User: The target is the hydrogenase maturation factor HypA from Chloroflexota: MALARNIIDIAVAAAEKEKADRIIGVNVVVGELRGIIPAQLIFCFGLMSENTLAAGAHLNLETRPLLGRCRTCQEDFAVKDYMYVCPRCEGQDIEIVSGTELRVRDIEVE
The starting binder is a nanobody, numbered sequentially along its chain: QVQLVESGGGLVQVGGSLRLSCVVSGSVRISGFMGWYRQAPGKRREMVADIDFLGNAEYAGSVKGRFTISRDNAKKTSYLQMNNVKPEDTGVYYCRLDRGEDYWGQGTQVTVSS
How does it sit on the target?

Expert: The structures and binding effects described here all come from computer models, not measurements. The binder lies along the target strand running from R103 to I107. In CDR1, S31 hydrogen-bonds to target D106, G32 pairs backbone to backbone with R105, and F33 rests on V29, R103, V104 and R105. In CDR2, F53 covers V104 through I107 and, with L54, touches the helix residue A14, while D50 and E58 form salt bridges with R103. In CDR3, D98 pairs with target R64. This design is the first reference, the running best on which each step builds.

User: The first step is F to L at position 33 and R to A at position 99. What happens?

Expert: Computed binding goes down sharply. Leucine offers less surface than the F33 ring that spans target V29 and the strand, while binder R99 only grazes R105. Lost packing is the likelier cause, but the variant has no reliable pose to confirm it.

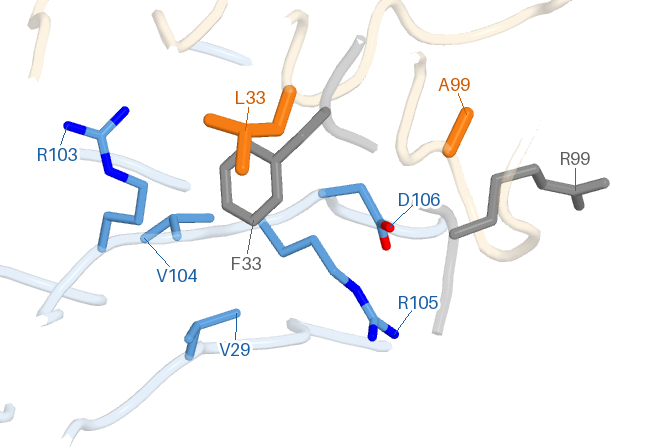
F to L at position 33 and R to A at position 99 near target V29 and R103 to D106, with old side chains gray, new ones orange and target residues blue. Each close-up shows one of several predicted models, with close polar atoms joined by dashes; the discussion ignores those that don't recur across predictions.

User: What about D to W at position 52 and E to W at position 58?

Expert: That scores far below the reference, with no dependable placement. Binder E58 gives up its salt bridge to target R103, and D52, which just brushes R103 and V104, becomes much bulkier. Two tryptophans may crowd this part of CDR2.

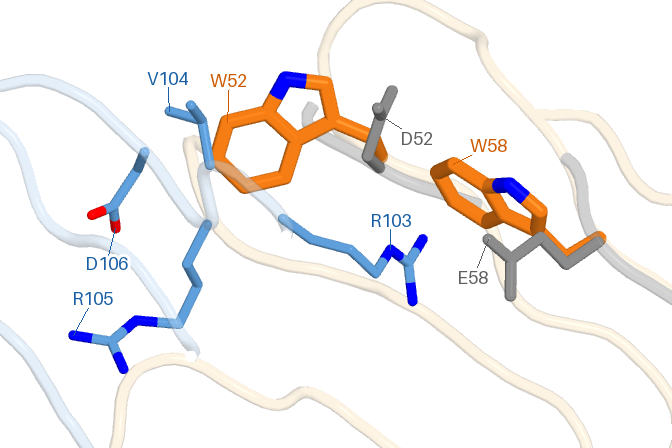
D to W at position 52 and E to W at position 58, overlaid on the reference pose beside target R103 to D106.

User: And F to Y at position 33, R to Q at position 99 and G to Y at position 100?

Expert: Predicted binding falls a long way, and the pose becomes uncertain. Tyrosine keeps the ring at binder position 33 but adds a hydroxyl, which may be costly to bury near target V29. The two CDR3 residues make only glancing contact beforehand, though they could also contribute.

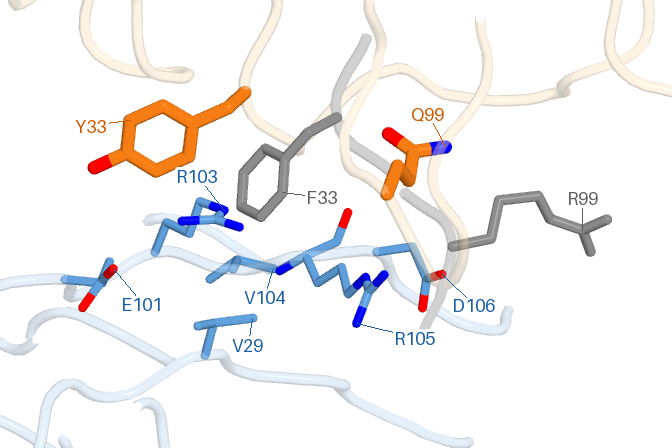
F to Y at position 33 and R to Q at position 99, with target V29, E101 and R103 to D106.

User: How do D to L at position 52 and G to S at position 100 fare?

Expert: They score well below the reference, without a trustworthy pose. Binder D52 and G100 both hardly reach the target, so their contacts do not explain the drop.

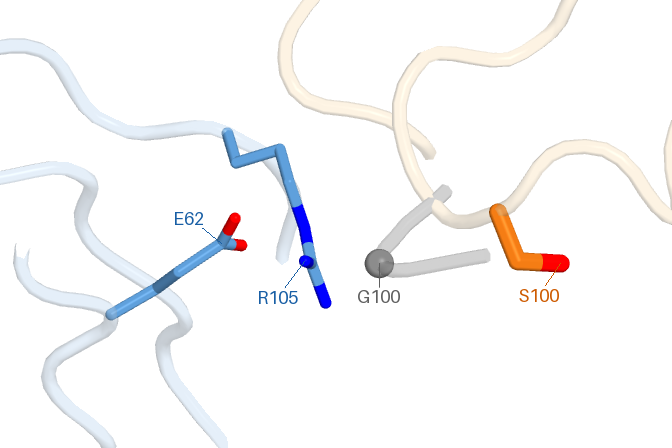
G to S at position 100, with target E62 and R105.

User: Next come G to S at position 32 and L to I at position 54.

Expert: Computed binding goes down steeply, and no clear pose emerges. Binder G32 meets the backbone of target R105, where even a small side chain might disturb the pairing. Isoleucine also branches closer to the backbone than L54 does, which could alter the fit against A14.

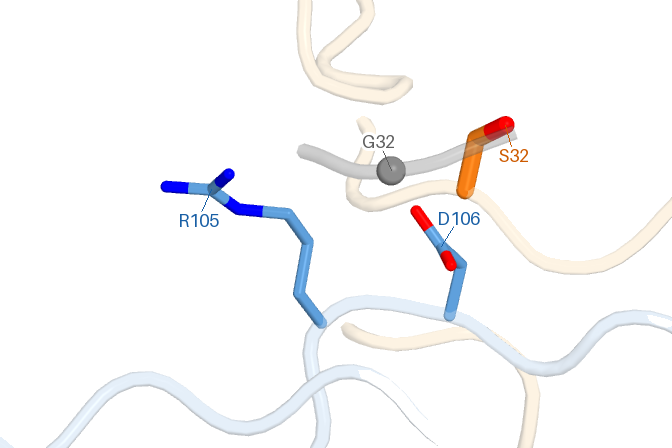
G to S at position 32, with target R105 and D106.

User: What follows from S to R at position 31, E to D at position 58 and R to E at position 99?

Expert: The variant scores far below the reference and cannot be placed reliably. Arginine might seem a natural partner for target D106, but it is much larger than the serine bonded there. Aspartate at binder position 58 has less reach toward R103, and the charge reversal at 99 clouds the cause further.

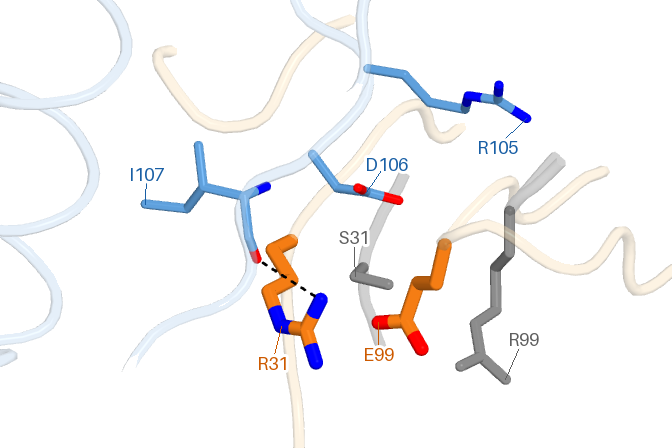
S to R at position 31 and R to E at position 99, with target R105, D106 and I107.

User: Consider G to R at position 32, F to L at position 33 and E to Y at position 58.

Expert: Predicted binding drops heavily, leaving the pose in doubt. These substitutions affect three contacts with one target strand: the backbone bond to R105, the ring packing and a salt bridge to R103. Any of them could be responsible.

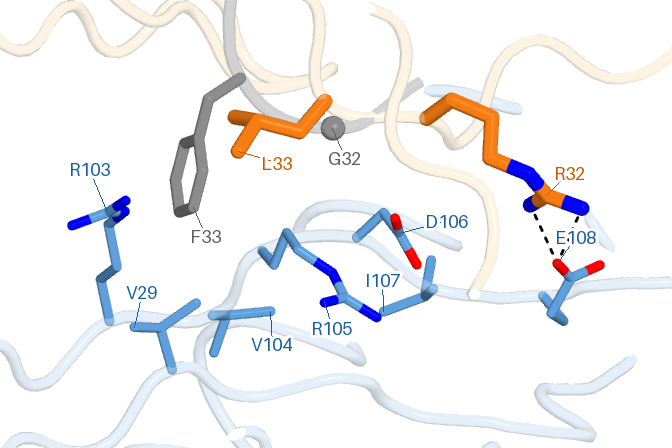
F to L at position 33 and G to R at position 32, with target V29 and R103 to E108.

User: What of D to V at position 52, L to D at position 54 and D to G at position 98?

Expert: Together they score far below the reference, with no settled pose. Binder position 54 gains a charge where leucine rests on the nonpolar target A14, and glycine at 98 cannot form the salt bridge with R64. Both are plausible costs.

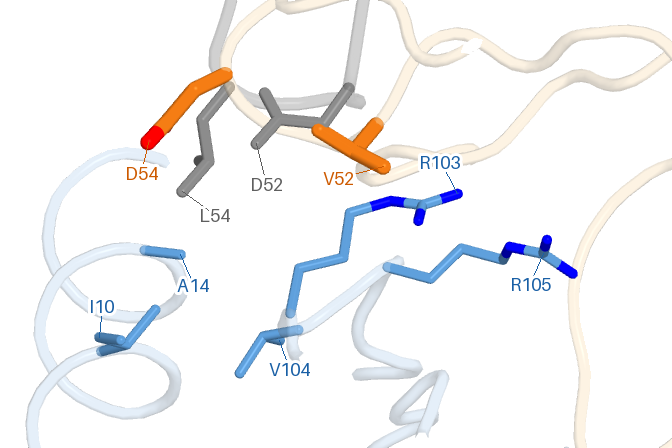
D to V at position 52 and L to D at position 54, with target I10, A14 and R103 to R105.

User: Now take S to D at position 31, E to K at position 58 and R to N at position 99.

Expert: Computed binding goes down by a wide margin, and the placement is unreliable. Aspartate at binder position 31 may repel target D106, while lysine at 58 replaces an acid paired with R103. Their effects cannot be separated.

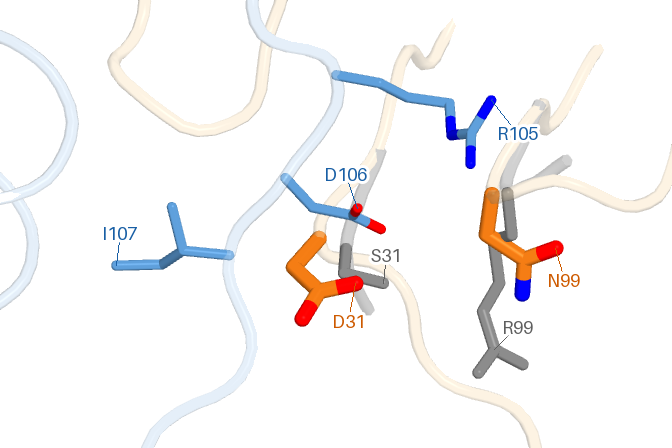
S to D at position 31 and R to N at position 99, overlaid on the reference pose beside target R105, D106 and I107.

User: What happens with S to Q at position 31 and E to R at position 58?

Expert: Computed binding goes up greatly, and this becomes the reference. Binder Q31 trades serine's hydrogen bond to target D106 for bonds to E18 and the backbone of I107, while still resting on D106. Its longer, neutral side chain appears suited to linking helix and strand. Binder R58 forms a salt bridge with target E101 and lies against R103 despite their like charges, as the flat ends of arginines can.

Elsewhere, binder R29 pairs with target E18, binder E46 pairs with R69, and the backbone of binder G61 bonds to E95. Binder F53 loses its contact with I107, and R96 no longer sits close to the like-charged target R64. The gain belongs to the two substitutions jointly. The earlier lysine variant is no clean comparison at position 58, since it also carries D31 and N99.

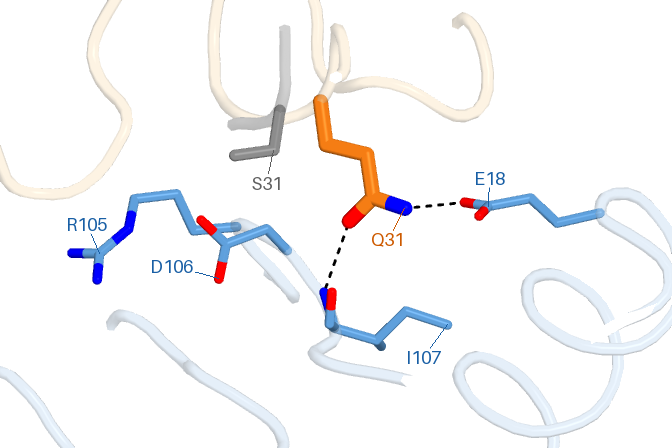
S to Q at position 31, with target E18, R105, D106 and I107.

User: From there, what about R to Y at position 29 and G to P at position 32?

Expert: This scores far below the new reference, with no convincing pose. Tyrosine cannot keep binder R29's salt bridge to target E18. Proline restricts the backbone and has no amide hydrogen, so it may disrupt the pairing with R105.

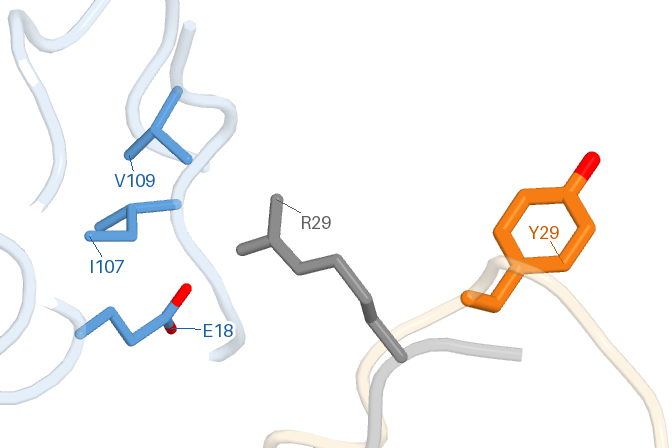
R to Y at position 29, overlaid on the reference pose beside target E18, I107 and V109.

User: And D to E at position 98, R to L at position 99 and G to K at position 100?

Expert: Computed binding goes up, and all three CDR3 substitutions are carried forward. Binder E98 keeps the salt bridge with target R64, although it comes near the like-charged E62. The backbone of L99 hydrogen-bonds to target R105, which R99 only grazes, so removing a positive charge there may let the loop settle closer. Binder K100, like the glycine before it, scarcely meets R105, and its contribution is unclear.

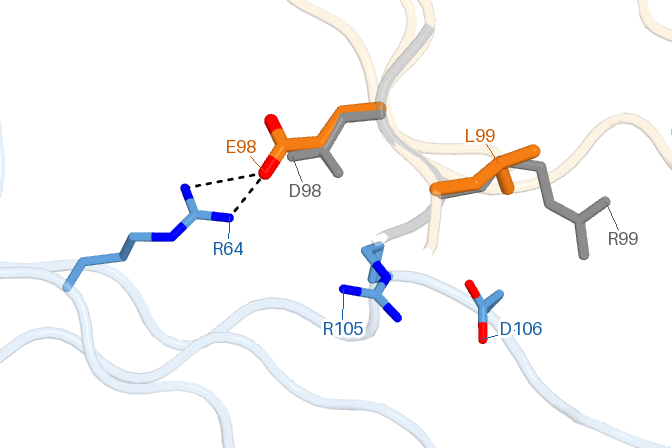
D to E at position 98 and R to L at position 99, with target R64, R105 and D106.

User: How about I to F at position 51, L to Y at position 99 and K to P at position 100?

Expert: Predicted binding falls sharply, and the pose is uncertain. Tyrosine and proline could reshape CDR3 and undo its backbone bond to target R105. Binder I51 hardly contacts R103, so a ring there might instead disturb the nanobody's own packing.

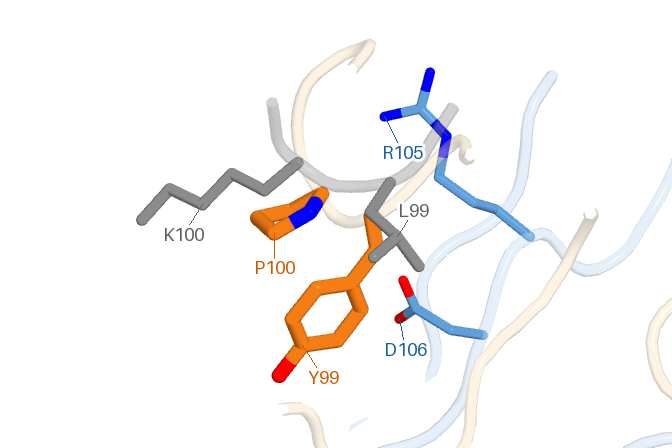
L to Y at position 99 and K to P at position 100, with target R105 and D106.

User: What comes of E to D at position 98 and L to A at position 99?

Expert: The pair scores below the reference. Binder D98 still pairs with target R64 and avoids E62, and L54 gains contact with A14, but A99 loses the hydrogen bond to R105. Since that bond uses the backbone, leucine or the neighboring glutamate may help by positioning the loop.

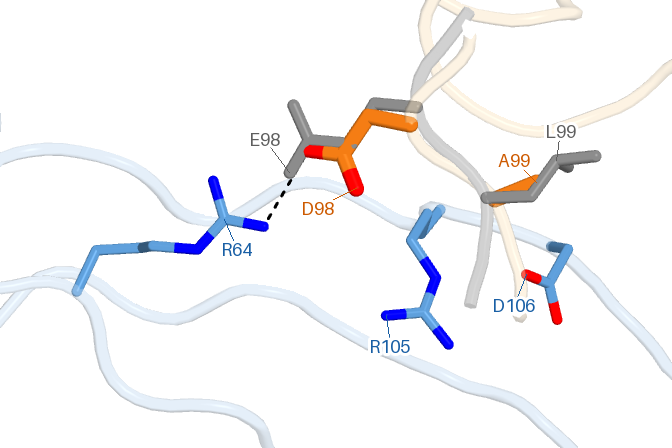
E to D at position 98 and L to A at position 99, with target R64, R105 and D106.

User: What about Q to S at position 31, R to E at position 58 and E to D at position 98?

Expert: Computed binding goes down a great deal, with no reliable pose. These reversions remove the binder side chains that reach target E18, I107 and E101. Only L99 and K100 now differ from the start, and they apparently cannot compensate.

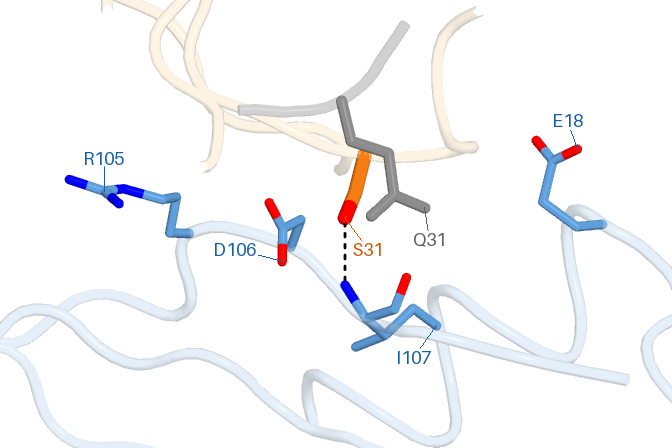
Q to S at position 31, with target E18, R105, D106 and I107.

User: And F to L at position 33 with R to N at position 58?

Expert: That variant scores far below the reference and lacks a dependable placement. Asparagine cannot form the salt bridge with target E101, and leucine covers less of the patch around V29. Every variant lacking binder F33 fares poorly in the predictions, though none changes it alone.

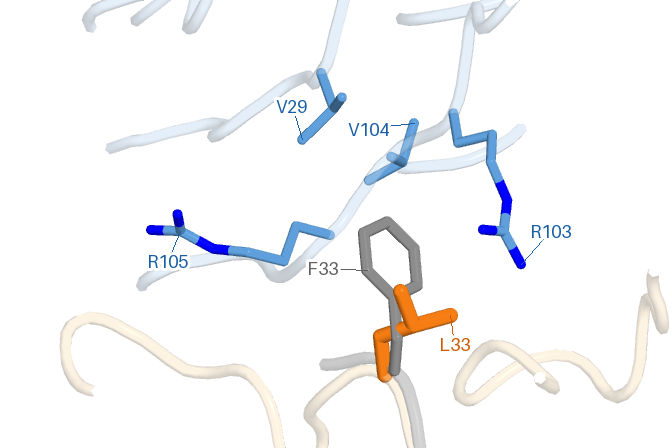
F to L at position 33, overlaid on the reference pose beside target V29 and R103 to R105.

User: Which design is best overall, and what does this target want?

Expert: The best carries Q31, R58, E98, L99 and K100. Its predicted binding is far above that of the start, and its interface is modelled with confidence.
Its sequence is: QVQLVESGGGLVQVGGSLRLSCVVSGSVRIQGFMGWYRQAPGKRREMVADIDFLGNARYAGSVKGRFTISRDNAKKTSYLQMNNVKPEDTGVYYCRLELKEDYWGQGTQVTVSS

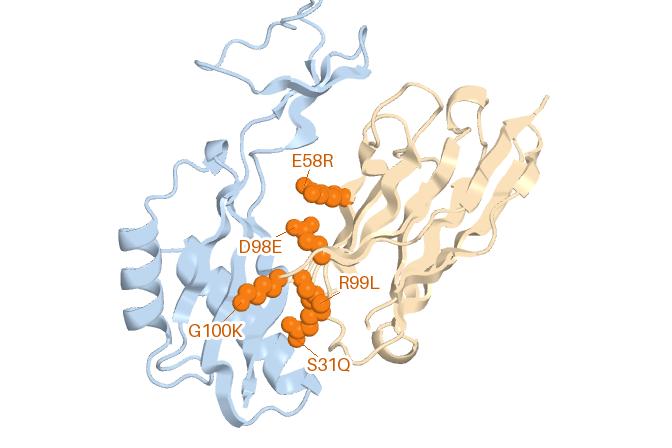
The whole final complex, with the target pale blue, the binder pale orange and side chains that differ from the start as orange spheres.

The predictions favor a binder that follows the target strand from R103 to I107, with glycine at position 32 for backbone pairing and phenylalanines at 33 and 53 for packing. Nonpolar L54 meets the helix at target I10. At one end, binder R29 and the long, neutral Q31 each engage target E18 and the I107 backbone. At the other, binder R58 reaches target E101 while D50 pairs with R103. In CDR3, the favored combination is glutamate at 98 facing target R64 and leucine at 99, whose backbone bonds to R105. Framework E46 and G61 add contacts with target R69 and E95.

The predictions disfavor variants that replace binder G32 or F33, put a charge at 31, swap D52 for a hydrophobic residue, or lose the acid at 98. Because every step combines substitutions, these are patterns across variants, and no single position's effect is isolated.